User: How can a binder grip a surface where alanines and a tryptophan lie among charges of both signs? The target is an ABC-type multidrug transport system from Propionibacterium freudenreichii, possibly just one domain, and the binder is a nanobody.

Target: MCLAHPAPLVVLDEPTNDVDPVRRRLLWTQIRRLADAGHAVLLVTHNVRETERVVDRLVVLNHGQVLAQGTPATLVHDRAGMLTLEVDQAPGQPPHWPAGITATPVGDHRSRAVVASDRAAALVAWAADELRTGAIERYELSPVSLEDAYIDLVTGHHPAAAGADADQPDAAPLDEPDTTTESTNDPAAGQEHTA

Starting nanobody: EVQLLESGGGLVQPGGSLRLSCAASGRISRILYMAWFRQAPGKERELVSEIFSSGDTDYADSVKGRFTISRDNSKNTLYLQMNSLKPEDTAVYYCNALVKNSGDYYEYWGQGTLVTVSS

A model of the two together, with the target as the first chain:
């Protein structure tokens, strides 16, 4: 029972890999308990979704280089004016995404995009039309999660309101009106109808 | 290509009124959504008002009861009637549209029109 006697440093390399969901939850609880008992716990994992509520700090690596580091809250904070849009596609017909939206697959017949919150109504209008034609079966807008932030960092993709790549027709601040004022803003400003 | 052309901006005294127009030109099959945004100096761009193809409208709290959005579908023109203008309404106002052409969706922005509310 070596785990009953704390060590100064505990290193865990992919400890939840190939572990069923119930046992993973129990394992996360024990990992958290080690840290709460004063151990330094170093966890190496690709399971970003489950780590969000367990870890104190994290470091995102890609090709041996640090892309970002901080707390889960800190890594999501720069995306506070953003939403995650997920859609389920109808079989045999991909959705016609608005120009400038970069979607990534997240499963069979499901796609995800990170979008500026002030573009939510335009995307609802788009989704309603795609539902009417049967191209999609459902959609969901939700706050950006840690997993979403991780995917964005690893893919080099920042679909912030201002950040559309030049090679794509831009849906959010694309033909952004020329502003001669201070550079404090783009259409990514987090205004919703209730603002 | 579709172009949005704003007009109707200008200098007005507090309590005054202005009517902004945004004419959409070019090959347009269907407009799903139109909106007015504004950006004041040193501030982030913000949504002012929006109108959906259903005719549903919404307004920022700061302009409710003073501003009215409307659309003339026969001319593909969006309007913003601005009454009881305040100095804090001073900004460049931008027209925005989501357009469906030939099964594809495009978002367009106008060049902006300046509204100055000053005594």
């Amino acid at each position: 029972m070596c785990l009953a006697h704390p060590a100064p440093l505990v290193v865990l390399d992919e400890p939840t890999n190939d572990v069923d969901p119930v046992r993973r939850r129990l394992l996360w609880t024990q990992i958290r308990r080690l840290a709460d008992a004063g151990h330094a716990v170093l966890l190496v994992t690709h399971n970003v979704r489950e780590t969000e509520r367990v870890v104190d700090r994290l470091v995102v690596l890609n090709h041996g280089q640090v892309l970002a580091q901080g707390t889960p809250a800190t890594l999501v904070h720069d995306r506070a004016g953003m939403l995650t849009l997920e859609v389920d596609q109808a079989p045999g017909q991909p959705p016609h995404w608005p120009a400038g939206i970069t979607a990534t697959p997240v499963g069979d017949h499901r796609s995800r995009a990170v979008v500026a919150s002030d573009r939510a109504a335009a995307l609802v209008a788009w989704a309603a039309d795609e539902l009417r034609t049967g191209a999609i079966e459902r959609y969901e807008l939700s706050p950006v999660s840690l997993e979403d932030a991780y995917i964005d960092l690893v893919t080099g993709h920042h679909p912030a309101a201002a950040g559309a790549d030049a090679d794509q027709p831009d849906a959010a601040p694309l033909d952004e009106p020329d502003t001669t004022t201070e550079s404090t803003n783009d259409p990514a400003a987090g205004q919703e109808h209730t603002a | 290509e579709v172009q949005l052309l704003e007009s109707g901006g200008g200098l007005v005294q507090p309590g005054g009124s202005l009517r902004l127009s945004c004419a959409a030109s070019g090959r347009i099959s269907r407009i799903l959504y139109m909106a007015w945004f504004r950006q004041a100096p040193g501030k982030e761009r913000e949504l002012v008002s929006e109108i959906f193809s259903s005719g549903d409208t919404d307004y920022a709290d700061s302009v409710k009861g003073r501003f009215t959005i409307s659309r003339d579908n026969s001319k593909n023109t969006l309007y913003l009637q601005m009454n009881s203008l305040k100095p804090e309404d001073t900004a460049v106002y931008y027209c925005n549209a989501l357009v469906k052409n030939s099964g594809d969706y495009y978002e367009y922005w106008g060049q902006g029109t300046l509204v100055t509310v000053s005594s």

Reply: It has to cover nonpolar patches while giving nearby charges a partner or access to water. On the target, a helical stretch presents Ala121, Ala122, Ala125 and Trp126 between Asp118 and Arg119 at one end and Asp129, Glu130 and Arg132 at the other. A loop adds His96, Pro98 and Ala99. Numbering is sequential along each chain, with no antibody scheme. All structures and binding effects here are model predictions, not experimental findings.

User: What does the nanobody mutant Y106L+E107Y do?

Reply: In CDR3, Tyr106 grazes target Ala99, and Glu107 forms a salt bridge with target Arg119. The predicted effect is neutral, so the start remains the current lead. In a different pose, Leu106 still grazes Ala99, while Tyr107 lies against Arg119 and Ala122. That packing may offset the lost charge pair.

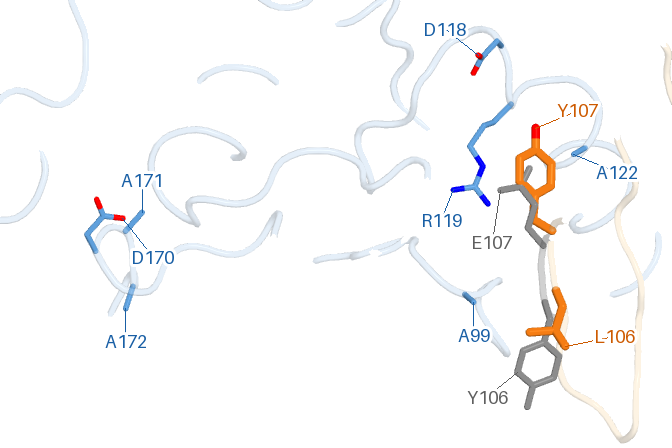
Y106L+E107Y near target Ala99, Arg119 and Ala122, with old side chains gray, new ones orange and target residues blue. Here and below, any dashes link polar atoms that lie close in one sampled model; a bond that most other predictions lack is treated as absent in the text.

User: How about Y33G+Y105F?

Reply: Tyr33 in CDR1 covers target Ala121 and Ala122. Tyr105 in CDR3 lies against target His96, Pro98, Trp126, Asp129 and Glu130, hydrogen-bonds to both acids, and pairs its backbone with that of Ala99. This mutant ranks far lower, with no reliable pose. Removing a ring and a hydroxyl plausibly strips both packing and hydrogen bonds.

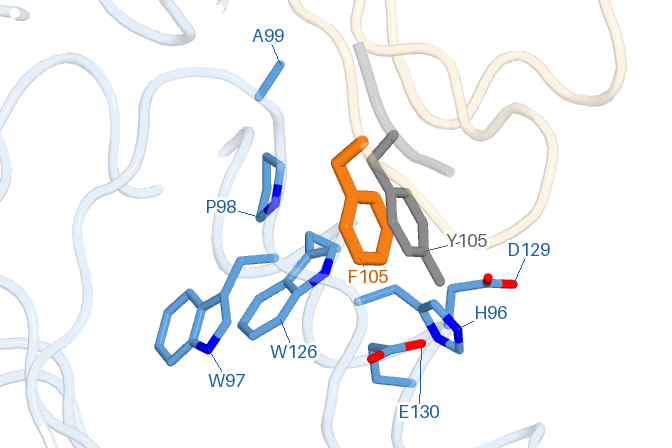
Y105F overlaid on the earlier pose, near target Trp126, Asp129 and Glu130.

User: What happens with L98V+Y106S?

Reply: Leu98 in CDR3 rests on target Trp126, and Tyr106 brushes Ala99. The pair is predicted to destabilize the complex severely, leaving its arrangement uncertain. Shorter, beta-branched valine may fail to reach the tryptophan, though serine could contribute too.

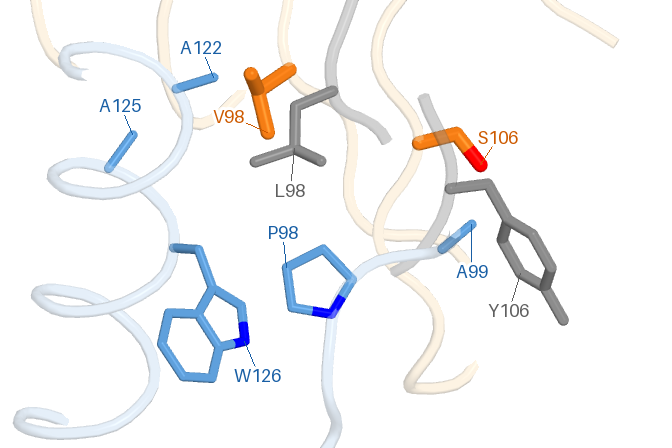
L98V+Y106S near target Ala99 and Trp126.

User: And Y59T+Y105F?

Reply: Tyr59, in CDR2, has no stable target contact, while Tyr105 hydrogen-bonds to target Asp129 and Glu130. The mutant is predicted to bind much more weakly, and no dependable pose emerges. The missing hydroxyl is one suspect, but Thr59 could also disturb the nanobody itself.

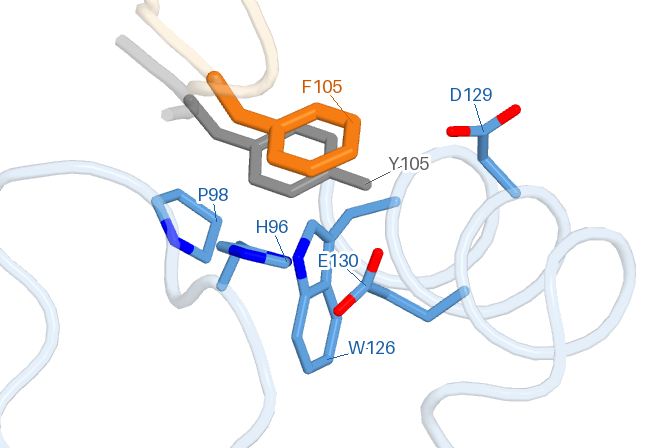
Y105F near target His96, Trp126, Asp129 and Glu130.

User: What about G103D+E107D?

Reply: Gly103 in CDR3 only skims target His96, and Glu107 pairs with Arg119. These substitutions are expected to enhance affinity, and the mutant becomes the current lead. The pose shifts: Asp103 settles against His96, Asp107 keeps the salt bridge, and nanobody Leu98 gains contact with target Pro98. CDR3 may fit more snugly, though neither substitution can be credited alone.

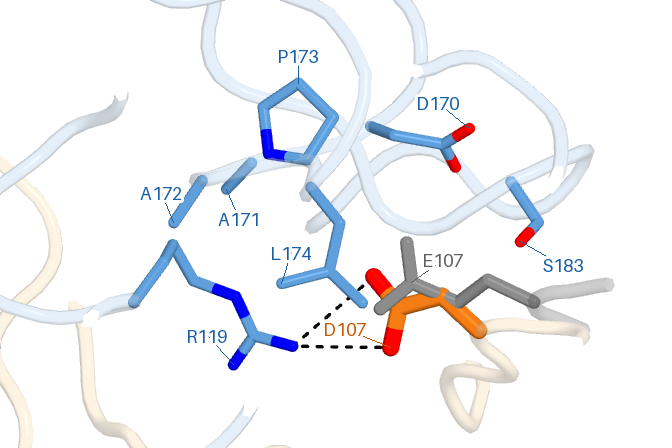
E107D beside target Arg119.

User: Building on that, what does Y33R+L98I give?

Reply: Tyr33 covers the target's Ala121 and Ala122, and Leu98 now touches both Pro98 and Trp126. The predicted effect is strongly negative, without a trustworthy pose. Arginine brings charge to a nonpolar patch, and isoleucine branches closer to the backbone, so either might spoil the fit.

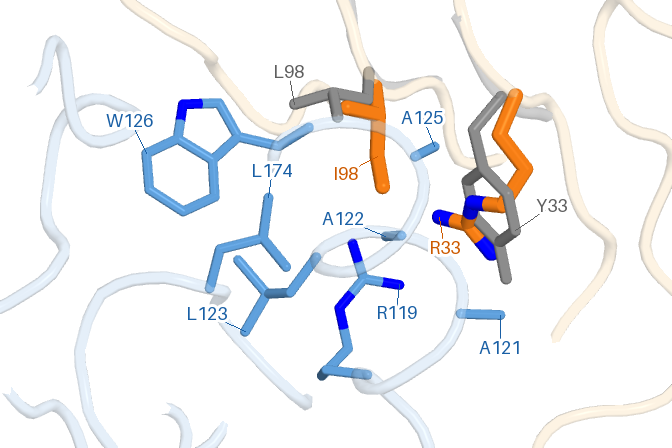
Y33R+L98I overlaid on the earlier pose, near target Ala121, Ala122 and Trp126.

User: And the all-nonpolar pair Y33I+L98I?

Reply: It replaces the same contacts with the target's alanines, proline and tryptophan. It also ranks far lower and has no well-defined pose. Hydrophobicity alone seems insufficient, but both mutants contain Ile98, which could account for both results.

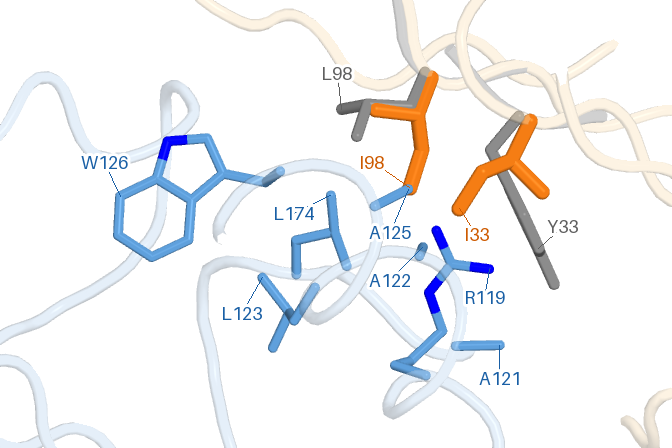
Y33I+L98I overlaid on the earlier pose, near target Ala121, Ala122 and Trp126.

User: How does Y105F+Y108I fare?

Reply: Tyr105 bridges the target's loop and helix, whereas Tyr108 in CDR3 has no lasting contact. The mutant is predicted to bind more weakly. In a shifted pose, Phe105 keeps the backbone bond to Ala99 and touches His96, Pro98, Trp126 and Glu130, but loses the Asp129 contact and the hydrogen bonds to the acids. A bulky ring with no hydroxyl may suit those carboxylates poorly. Ile108 stays off the target, though an indirect effect is possible.

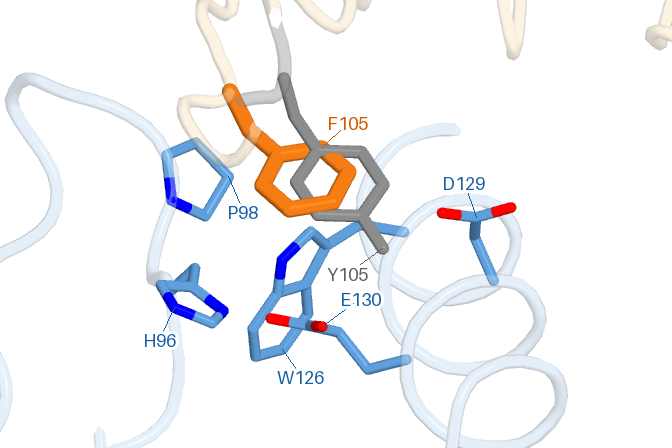
Y105F among target His96, Pro98, Trp126, Asp129 and Glu130.

User: What of F52D+Y105H?

Reply: Phe52 in CDR2 sits against target Ala121, and Tyr105 reaches Asp129 and Glu130. The change is expected to reduce affinity sharply, and the pose is unresolved. Aspartate would put a charge against a methyl group, and histidine may not reproduce tyrosine's bonds.

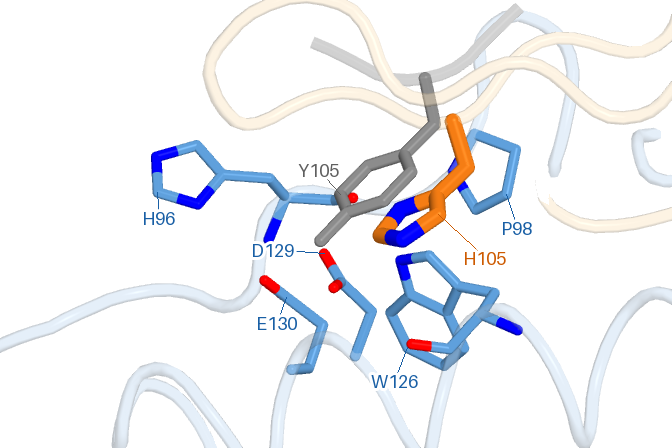
Y105H overlaid on the earlier pose, near target Trp126, Asp129 and Glu130.

User: What does Y33T+N96Q do?

Reply: Tyr33 lies over the target's alanine pair, and Asn96 in CDR3 hydrogen-bonds to target Arg119. This mutant ranks far lower, with no clear placement. Threonine probably covers less surface, while glutamine's extra carbon may misplace the amide.

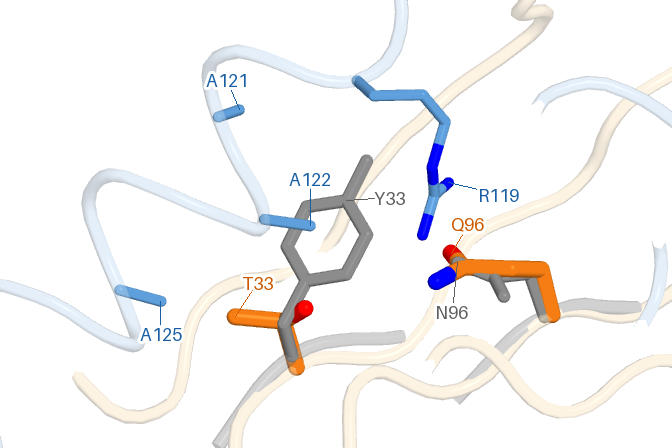
Y33T+N96Q overlaid on the earlier pose, near target Arg119, Ala121 and Ala122.

User: And F52Y+Y105S?

Reply: Phe52 touches target Ala121, and Tyr105 spans the site from His96 to Glu130. Together the substitutions are predicted to destabilize the complex greatly, and no convincing pose results. An added hydroxyl at 52 may be hard to accommodate, and serine gives up the ring at 105, but their shares cannot be separated.

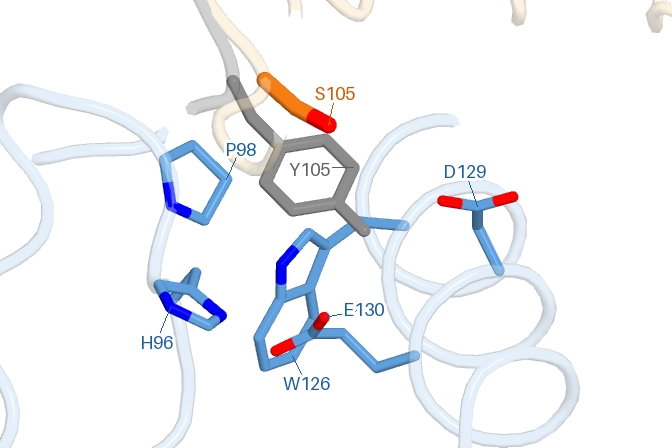
Y105S overlaid on the earlier pose, near target His96, Pro98 and Trp126.

User: How about L32Q+D103Q?

Reply: Leu32 in CDR1 leans on target Asp129, and Asp103 on target His96. The predicted effect is heavily negative, with the pose left in doubt. Glutamine may pack less well than leucine, or losing the acid may unsettle CDR3.

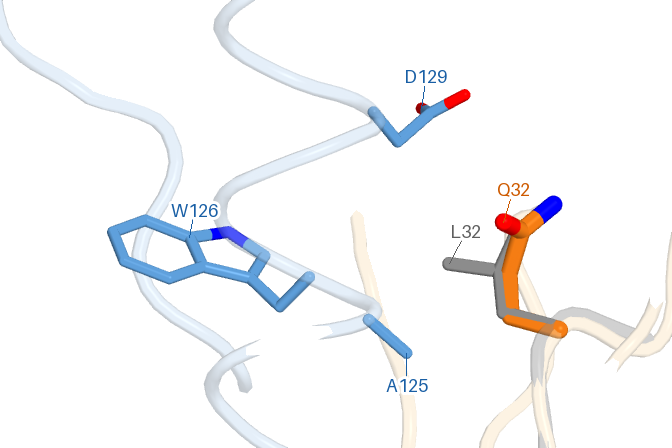
L32Q overlaid on the earlier pose, near target Ala125, Trp126 and Asp129.

User: What comes of D58N+S102G?

Reply: Neither Asp58 in CDR2 nor Ser102 in CDR3 holds a steady contact with the target. The mutant is predicted to bind more tightly and becomes the current lead. The pose shifts, but neither new residue engages the target, so contacts do not explain the gain. Glycine might ease a turn in CDR3, or one fewer negative charge might help near an acidic surface.

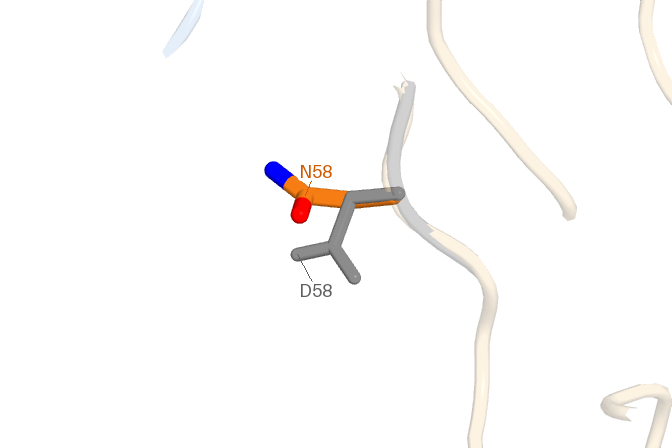
D58N, with the old binder overlaid on the new pose and no target residue close enough to draw.

User: From there, what does S53G+V99I do?

Reply: Ser53 in CDR2 and Val99 in CDR3 both lack persistent target contacts. It ranks about level with the current lead, which stays. The new residues also remain clear of the target, and a shift in pose separates nanobody Tyr106 from target Ala99, suggesting that this contact matters little.

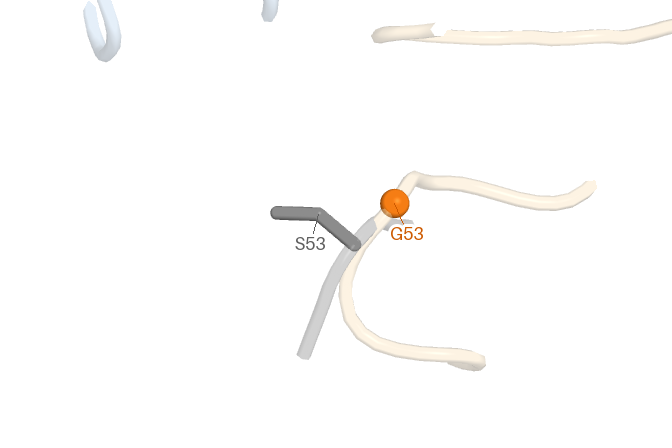
S53G, with no target residue close enough to draw.

User: And S54G+V99I?

Reply: Ser54 in CDR2, like Val99, has no regular partner on the target. Predicted affinity is essentially unchanged, and the current lead stands. The pose moves without either new residue engaging, so these positions appear to tolerate modest changes.

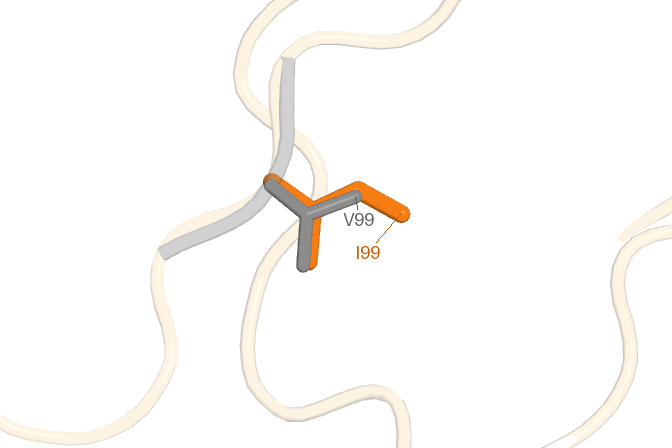
V99I, with no target residue within drawing range.

User: What about Y105S+Y106F?

Reply: Tyr105 has its broad packing and its bonds to target Asp129 and Glu130, while Tyr106 rests on Ala99. The predicted effect is about neutral, so the current lead is kept. Ser105 retains only the Pro98 contact and the backbone bond to Ala99, and Phe106 stays on Ala99. As the pose shifts, nanobody Leu32 reaches Trp126, Leu98 reaches Ala122, and Lys100 gains a salt bridge to Glu130 while moving away from the like-charged Arg132. These gains may compensate, so Tyr105 is replaceable in this setting. That casts more suspicion on F52Y in the earlier Ser105 mutant, although the backgrounds differ.

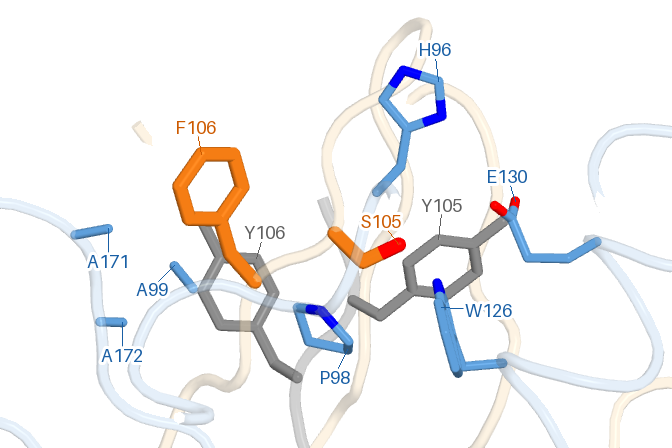
Y105S+Y106F near target Pro98, Ala99, Trp126 and Glu130.

User: How does L32K+Y33W behave?

Reply: Leu32 touches target Asp129, and Tyr33 caps Ala121 and Ala122. The pair is expected to reduce affinity greatly, with no credible pose. Lysine could pair with Asp129 but might be repelled by nearby Arg132, and tryptophan may be too bulky.

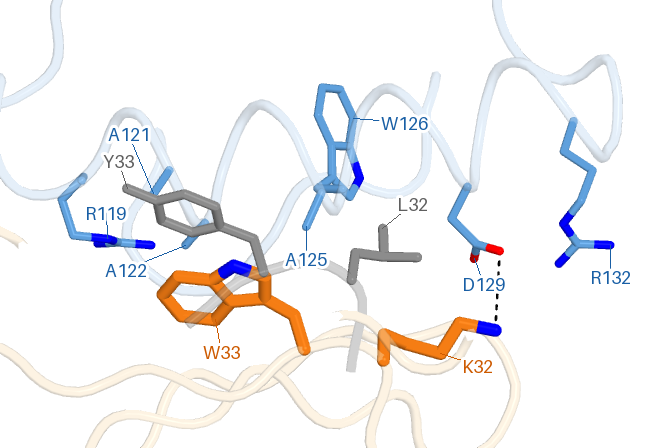
L32K+Y33W near target Ala121, Ala122, Asp129 and Arg132.

User: Which design comes out best overall?

Reply: The one carrying D58N+S102G+G103D+E107D ranks far higher than the start, with a moderately confident predicted interface.

Final nanobody: EVQLLESGGGLVQPGGSLRLSCAASGRISRILYMAWFRQAPGKERELVSEIFSSGDTNYADSVKGRFTISRDNSKNTLYLQMNSLKPEDTAVYYCNALVKNGDDYYDYWGQGTLVTVSS

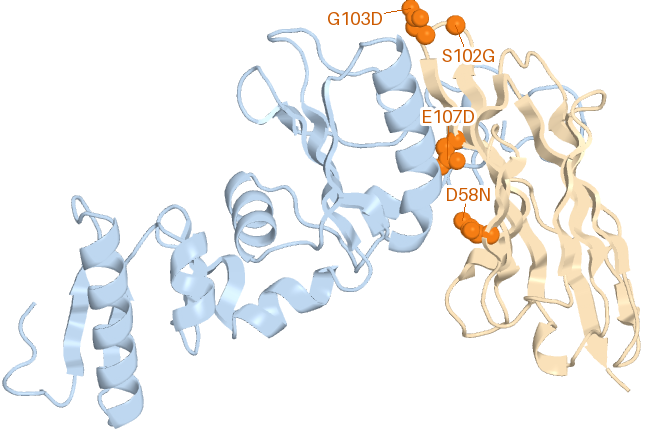
The final complex, with the target pale blue, the nanobody pale orange and side chains that differ from the start as orange spheres.

User: So what does this target want from a binder?

Reply: The predictions favor nonpolar cover along the helix: nanobody Tyr33 and Phe52 over the target's alanines, Leu98 against Pro98 and Trp126, and Leu32 beside Asp129. Every mutant altering these positions ranks far lower, though each carries a second substitution.

Around that core, they favor complementary polar groups. Target Arg119 takes a hydrogen bond from Asn96, a salt bridge from Asp107 and packing from Trp109, although tyrosine at 107 is tolerated in one pairing. Target Asp129 pairs with Arg30 and Lys100. In the final model, framework Phe37 also touches target Asp118, and Arg45 forms salt bridges with Asp118 and Asp167. Position 105 bonds through its backbone to target Ala99, and tyrosine there also satisfies Asp129 and Glu130; serine matches it only alongside Phe106 and rearranged contacts.

The predictions favor keeping Asn58, Gly102, Asp103 and Asp107, each gained as part of a pair. They argue against charge or a changed shape over the alanines, beta-branching at 98, polar replacements at 32 and phenylalanine at 105.